# A nanobody interface on a YkgJ family cysteine cluster protein

One tyrosine stands out on the target, a YkgJ family cysteine cluster protein. It sits in a loop, and all three CDRs of the starting nanobody gather around it. The structures here are computed, and every effect on binding is a judgment drawn from how a structure prediction model rates the interface, with nothing measured.

Target sequence: MPFKCIQCGKCCKNTEMPLTMEDIRRITALGFKVDEFAIFNGYYWQLRNINGHCYFLNPKTNKCKIYPYRPIGCKIYPIIYIENIGVSVDSECPMAYTVTEKEIEEAAPILIRIIKEIEGEDEENN

Starting nanobody: EVQLLESGGGLVQPGGSLRLSCAASGFIISDNNVSWVRQAPGKGPEWVSGIRRRNGKTYYADSVQGRFTISRDNSKNTLYLQMNSLRAEDTAVYYCARPDLDRIGIPREDGLYASRGQGTLVTVSS

Backbone model:
């Protein structure tokens, strides 16, 4: 069955979700300041955690404040990339079992693009 | 077995200096991305500085740029952090770390910097 996020908030706890430049531009266009929602973790720009959860997670409701505009990595989660294994599904998501093979195939080129941007930004900006 | 041992922490006055050391075994520092990460009481880990494996270049968080200098001695397999112009906000336990970049964007209990030593405490206080 197609994947359906139930907005449980689990993946927003201790997030390390990368932000592409397009993610940053989209979110700042909503009125948020980069220094508030993003942090450079030494290797890539990621969502900032406040008190152990993503800046955008409402801890009382487990809802993302910017759900329709969330980073592309958040849109395709729980489909993930693991070095030396490839495209995989994160079993920590309670709805991971609903992910279809078609959804994995559609996410794979997006994941590879995110990884290339992260690696290219490190090499070019350094 | 990978081991990292930080030393050189202590109590210093604002404006003072300290030099931290990290002796590594079980891996070669020059073959890896390596970083200094700090954790203040009640806060999550904050990346401070790193050396990239691929180009050997050094990088710094905005909060320490111009005050801290990362270096390594490959013959001793040791990483250093020279900290000058110390401020109260630099008070933290400092860890040297080999980041786990096998997974990007996955929430995880130990995070990107799980491979780290026990840390060395730096207290900046009058």
């Amino acid at each position: 069955m197609p994947f359906k996020c139930i907005q449980c908030g689990k993946c927003c706890k201790n997030t390390e979700m990368p932000l592409t430049m397009e993610d940053i531009r989209r979110i700042t266009a909503l009125g948020f300041k980069v220094d508030e929602f993003a942090i450079f973790n030494g290797y890539y720009w990621q969502l900032r955690n406040i008190n152990g959860h993503c800046y955008f997670l409402n801890p009382k409701t487990n809802k993302c404040k910017i759900y329709p505009y969330r980073p592309i990595g958040c849109k395709i989660y729980p489909i993930i990339y693991i070095e030396n294994i490839g495209v995989s599904v994160d079993s920590e998501c309670p709805m991971a079992y609903t992910v279809t093979e078609k959804e994995i195939e559609e996410a794979a080129p997006i994941l590879i693009r995110i990884i290339k941007e992260i690696e290219g930004e490190d090499e070019e900006n350094n | 077995e990978v081991q990292l041992l930080e030393s050189g922490g202590g109590l210093v006055q604002p404006g003072g200096s300290l030099r931290l050391s990290c002796a590594a075994s079980g891996f070669i520092i020059s073959d890896n991305n390596v970083s200094w990460v700090r954790q203040a009481p009640g806060k999550g880990p904050e990346w401070v500085s790193g050396i990239r494996r691929r180009n050997g270049k050094t990088y710094y968080a905005d909060s320490v740029q111009g005050r801290f200098t990362i270096s390594r001695d490959n013959s001793k397999n040791t990483l250093y952090l020279q900290m000058n112009s110390l401020r109260a906000e630099d008070t933290a336990v400092y860890y040297c770390a080999r980041p786990d970049l096998d997974r990007i964007g996955i929430p995880r209990e130990d995070g990107l910097y799980a491979s780290r030593g026990q840390g060395t405490l730096v207290t900046v206080s009058s």

Numbering runs sequentially along each chain, without an antibody scheme. The tyrosine is target Tyr43, met by the binder's Asn33, Ser35, Arg52, Pro99, Leu101 and Tyr113. From there, CDR3 extends over target Glu16 and Pro18 and the strand carrying Ile80 and Ile82. Each round makes one mutation in the current lead, initially the starting nanobody.

## Around the target's tyrosine loop

The first round changes binder Asn33 to Tyr in CDR1, and the variant scores far below the current lead. Asn33 rests against target Tyr43, whereas the tyrosine variant has no reliable placement on the target. A second large ring may be too much for this crowded spot, so Asn33 stays.

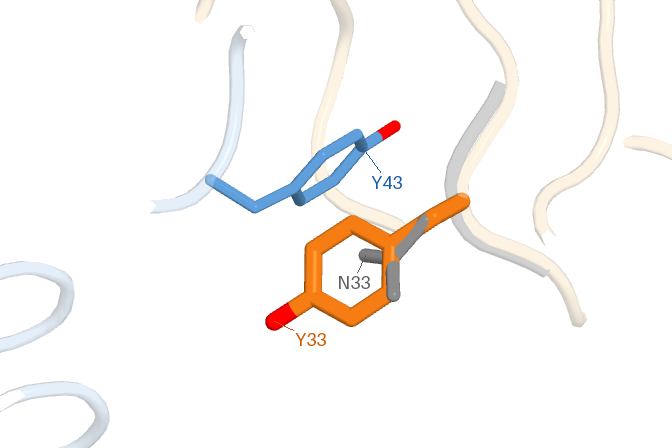
Asn33 to Tyr, overlaid on the earlier pose beside target Tyr43, with the old side chain gray, the new one orange and the target blue. Throughout, dashed lines are the polar contacts of just the one model drawn; only those that persist from model to model count as bonds in the text.

Next comes Leu112 to Arg in the binder's CDR3, which is predicted to impair binding severely. Leu112 hydrogen-bonds through its backbone to target Glu16 and leans on target Asn41. Arginine might seem a natural partner for the glutamate, but no convincing complex emerges. The position probably depends on leucine's shape, and the leucine is kept.

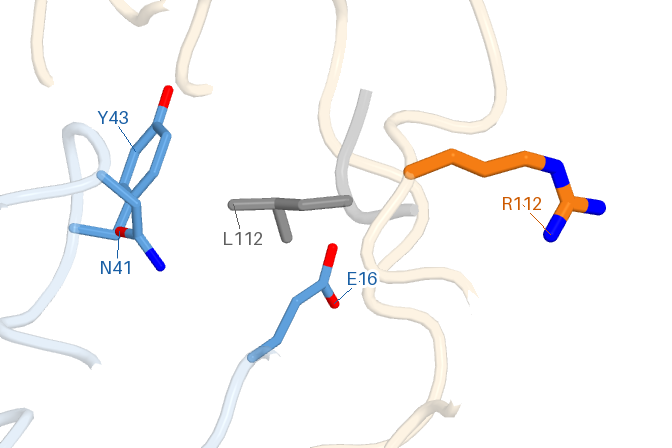
Leu112 to Arg, overlaid on the earlier pose, with target Glu16, Asn41 and Tyr43.

## CDR2 and the target's C-terminus

For binder Lys57 to Tyr, the predicted effect is negative. The lysine touches Asn126, the target's last residue, and the variant cannot be placed with confidence. Losing a positive charge near such an acidic tail could matter, though the Asn126 contact alone explains little. Lys57 remains.

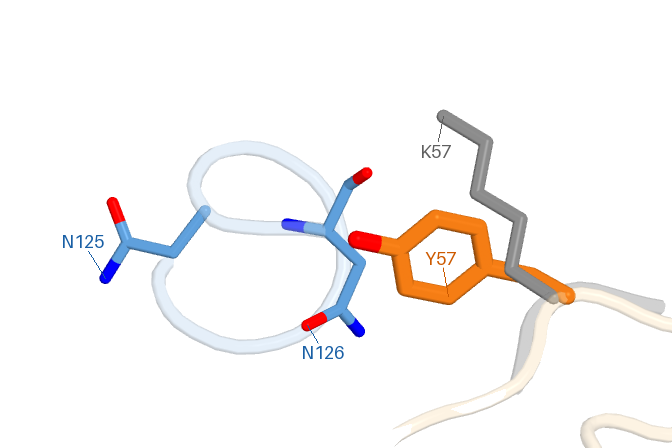
Lys57 to Tyr, overlaid on the earlier pose, with target Asn125 and Asn126.

## The middle of CDR3

With Ile106 to Met, the nanobody underperforms in silico. Ile106 makes a hydrophobic contact with Ile80 on the target strand, while the methionine variant's pose is uncertain. Methionine is also nonpolar, but it is longer and more flexible, which suggests that hydrophobicity alone is not enough here.

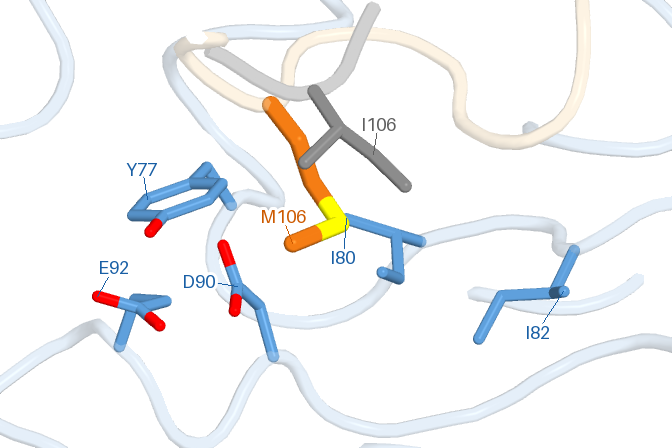
Ile106 to Met, with target Tyr77, Ile80, Ile82, Asp90 and Glu92.

Changing binder Arg108 to Thr gives what is expected to be a weaker binder. The arginine forms a salt bridge with target Glu16, which a short, neutral threonine cannot reproduce. That loss is the likely cause, although there is no dependable structure of the variant to inspect.

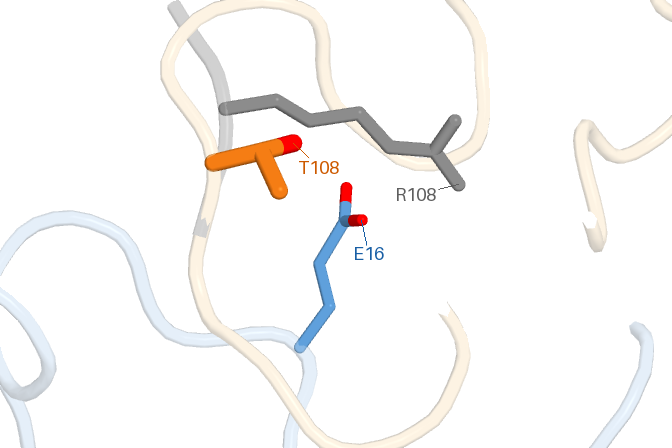
Arg108 to Thr, with target Glu16.

The following round tries binder Ile106 to Phe, and it scores below the current lead. Isoleucine's fit against target Ile80 again gives way to an uncertain pose. Together with methionine, this points to a preference for a compact, branched side chain.

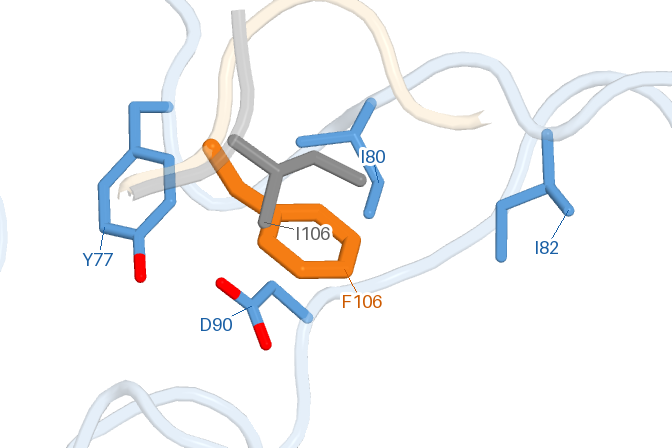
Ile106 to Phe, with target Tyr77, Ile80, Ile82 and Asp90.

Binder Arg108 to Asn has a strongly negative predicted effect. Asparagine can donate hydrogen bonds, but it lacks the charge and reach that arginine brings to target Glu16, and the complex is left poorly defined. Polarity seems no substitute for the salt bridge. The starting nanobody is still the current lead.

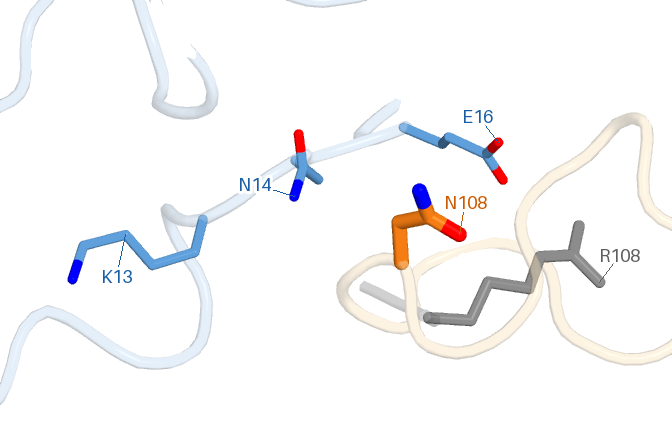
Arg108 to Asn, with target Lys13, Asn14 and Glu16.

Mutating binder Gly105 to Phe is predicted to improve binding greatly. The glycine only grazes target Glu16, Met17, Pro18 and Tyr44. The phenyl ring settles among target Met17 and Pro18 from a loop, Ile80 and Tyr81 from the strand, and the helical residues Leu111, Ile114 and Ile115. These form a largely hydrophobic pocket, and filling it is the most plausible source of the gain.

Elsewhere, binder Arg52 gains a hydrogen bond to the backbone of target Tyr43, binder Asp102 comes to rest on target Glu83, and binder Ile106 reaches target Ile82. Binder Lys57 lets go of target Asn126, so that contact appears dispensable. The Phe105 variant becomes the current lead.

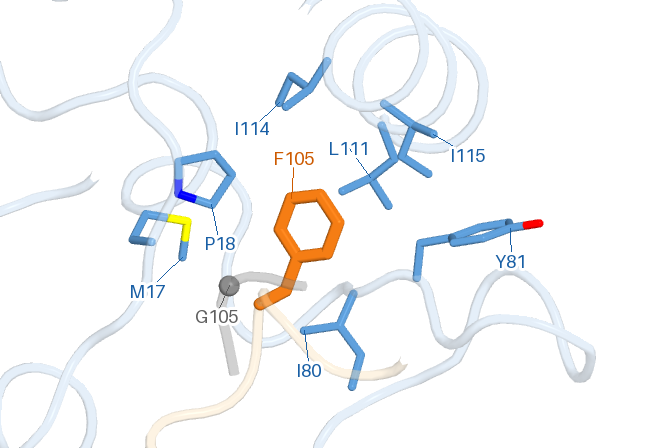
Gly105 to Phe, with target Met17, Pro18, Ile80, Tyr81, Leu111, Ile114 and Ile115.

## The end of CDR3 and the CDR2 loop

Binder Tyr113 to Phe scores below this new lead. Either ring lies against target Tyr43, but only tyrosine hydrogen-bonds to the backbone of target Asn41, so the missing hydroxyl is the likely cost. The binder's Ile106 also loses target Ile82, and its Asp102 sits close to the like charge of target Glu83. A new salt bridge from binder Arg53 to that glutamate evidently does not compensate, and Tyr113 is retained.

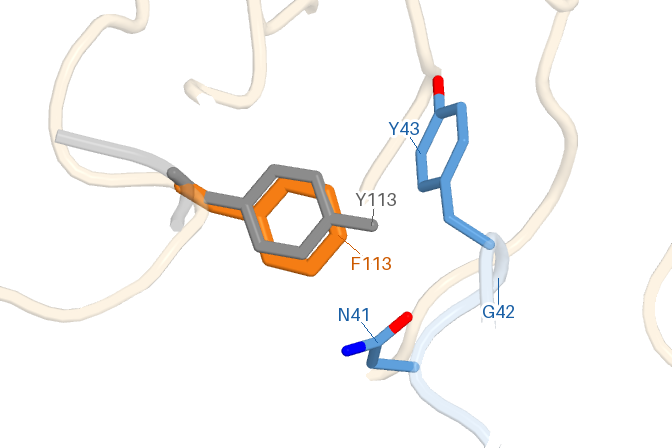
Tyr113 to Phe, with target Asn41, Gly42 and Tyr43.

In the binder's CDR2, Gly56 to Ser outperforms the current lead in silico. Neither residue makes a persistent contact with the target, so the contacts do not explain the result. Serine may restrict a flexible loop, but that is conjecture. The current lead now carries both Ser56 and Phe105.

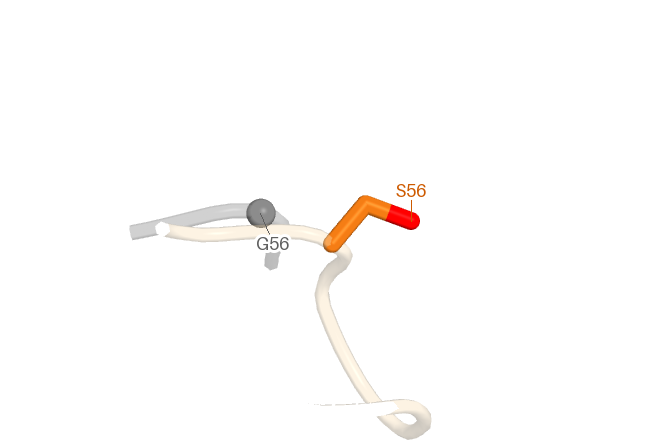
Gly56 to Ser, with no target residue near enough to be drawn.

## CDR3 against the target's loops and strand

Binder Arg108 to Leu is predicted to impair binding sharply. In the current lead, Arg108 makes a backbone-to-backbone hydrogen bond with target Asn14 as well as its salt bridge to Glu16. With leucine, no trustworthy pose remains. Threonine, asparagine and leucine differ in shape and polarity but all lack a positive charge, which strengthens the case for the salt bridge.

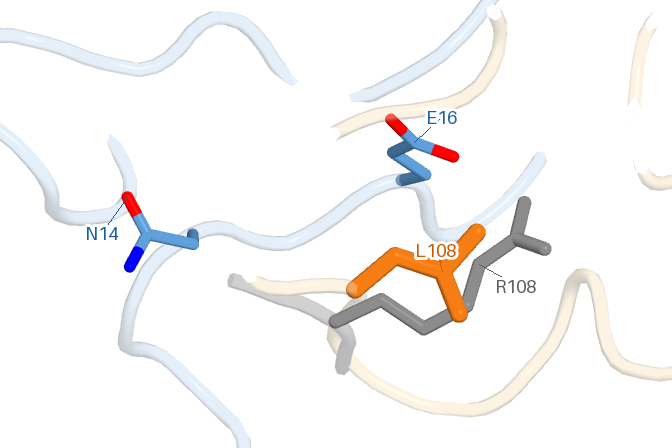
Arg108 to Leu, with target Asn14 and Glu16.

Binder Tyr113 to Phe comes up again, now alongside Ser56, and scores far below the current lead. As before, the ring stays on target Tyr43 while the hydrogen bond to the Asn41 backbone disappears. Binder Ile106 again parts from target Ile82, and binder Asp102 approaches the charge of target Glu83, this time without the added salt bridge. The hydroxyl appears valuable in both backgrounds.

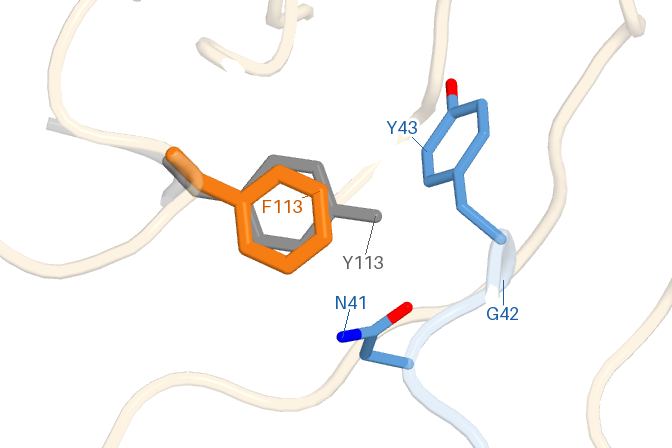
Tyr113 to Phe in the Ser56 background, with target Asn41, Gly42 and Tyr43.

The nanobody carrying Leu112 to Val is expected to be a much weaker binder. Valine preserves the backbone hydrogen bond to target Glu16, but now lies against that residue instead of Asn41. Binder Arg108 also loses its backbone bond to target Asn14. Since the longer, charged arginine fares badly too, leucine's particular size and shape may be what seats this stretch of CDR3.

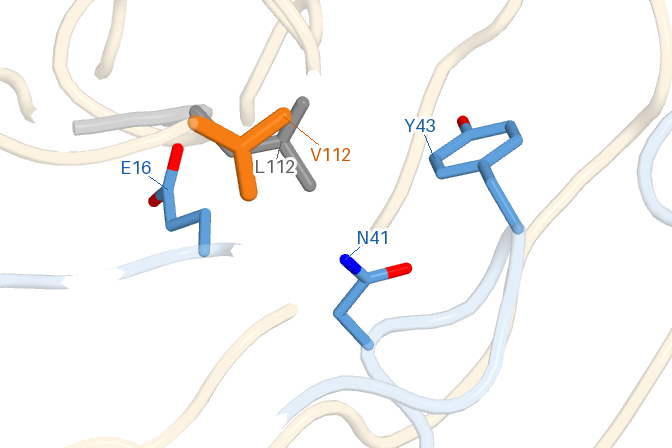
Leu112 to Val, with target Glu16, Asn41 and Tyr43.

The predicted effect of binder Ile106 to His is negative. Isoleucine by now touches target Ile80, Ile82 and Asp90, and histidine keeps Ile80 and Asp90 but gives up Ile82. Binder Arg108 gains packing against target Glu16, while binder Asp102 nears the like charge of target Glu83. As with methionine and phenylalanine, the replacement seems to match the strand less well than a branched aliphatic side chain. The current lead is unchanged.

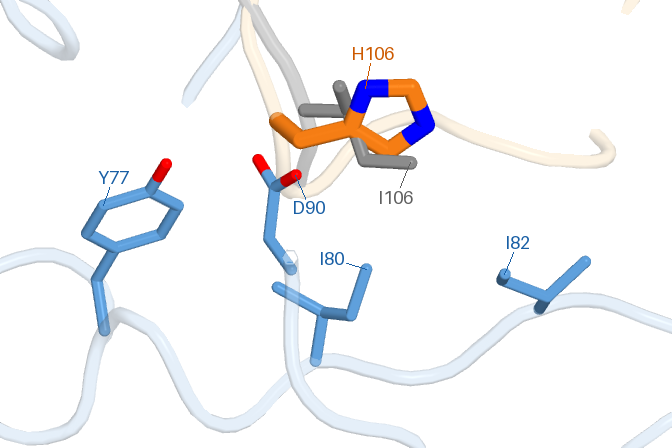
Ile106 to His, with target Tyr77, Ile80, Ile82 and Asp90.

## CDR1 and CDR2 beside the tyrosine

Val34 to Leu, in the binder's CDR1, underperforms in silico. Valine scarcely meets target Tyr43, and the leucine variant actually adds a hydrogen bond to it from the backbone, so the contacts do not account for the drop. The larger side chain might disturb the nanobody's own packing. Val34 stays.

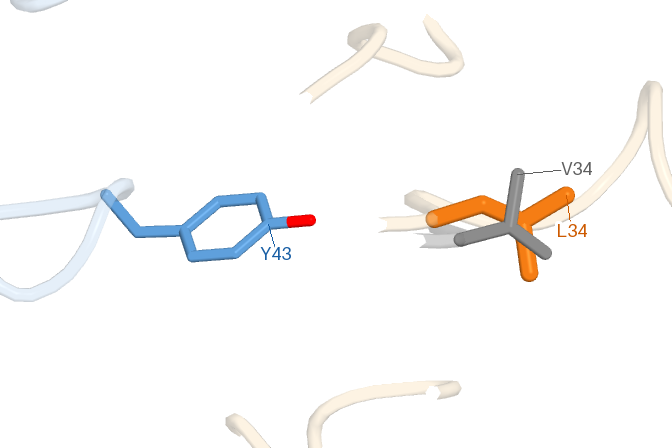
Val34 to Leu, with target Tyr43.

Binder Arg52 to Leu, in CDR2, scores far below the current lead. Arginine hydrogen-bonds to the backbone of target Gly42, lies against Tyr43 and Asp122, and forms a salt bridge with that aspartate. Leucine retains only the Tyr43 contact. Binder Tyr113 also comes off Tyr43, while binder Arg54 picks up target Gly120. The arginine's charged tip probably ties the target's tyrosine loop to its acidic helix, which a hydrocarbon side chain cannot do.

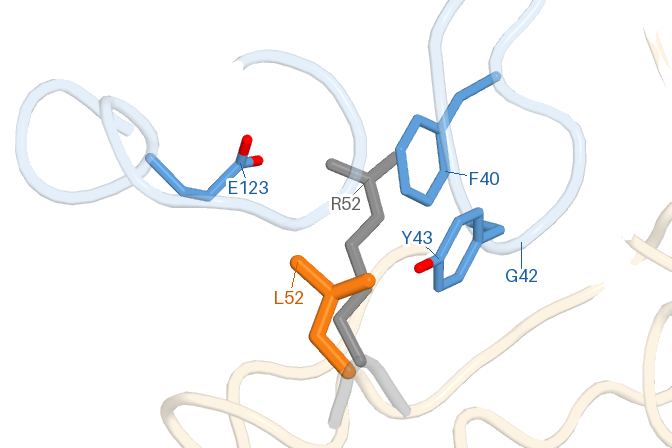
Arg52 to Leu, with the earlier binder overlaid on the new pose, beside target Phe40, Gly42, Tyr43 and Glu123.

## The whole interface

The best design overall combines Gly105 to Phe with Gly56 to Ser. It scores far above the starting nanobody, and its interface is predicted with confidence.

Final nanobody: EVQLLESGGGLVQPGGSLRLSCAASGFIISDNNVSWVRQAPGKGPEWVSGIRRRNSKTYYADSVQGRFTISRDNSKNTLYLQMNSLRAEDTAVYYCARPDLDRIFIPREDGLYASRGQGTLVTVSS

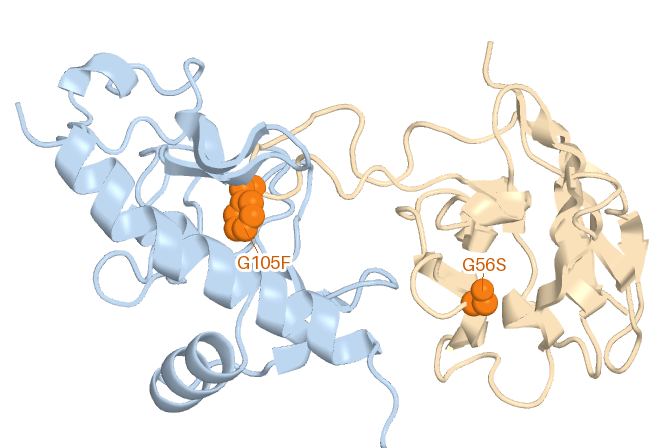
The final complex, with the target pale blue, the binder pale orange, and the side chains of binder Ser56 and Phe105 as orange spheres.

The predictions favor a binder that fills the hydrophobic pocket lined by target Met17, Pro18, Ile80, Tyr81, Leu111, Ile114 and Ile115, as Phe105 does. Next to it, they prefer the compact, branched Ile106 against the target strand. They also favor long, positive side chains opposite the target's acids, with binder Arg108 at Glu16 and binder Arg52 at Asp122. Around target Asn41 and Tyr43, the preferred binder residues are a small Asn33, a leucine at 112 and a Tyr113 complete with its hydroxyl. Ser56 is favored over glycine for reasons the contacts do not reveal.

By the same predictions, the changes to avoid are neutralizing either arginine, adding bulk at binder positions 33 and 34, and trading Lys57 for tyrosine. Even conservative swaps at 106, 112 and 113 are expected to weaken binding.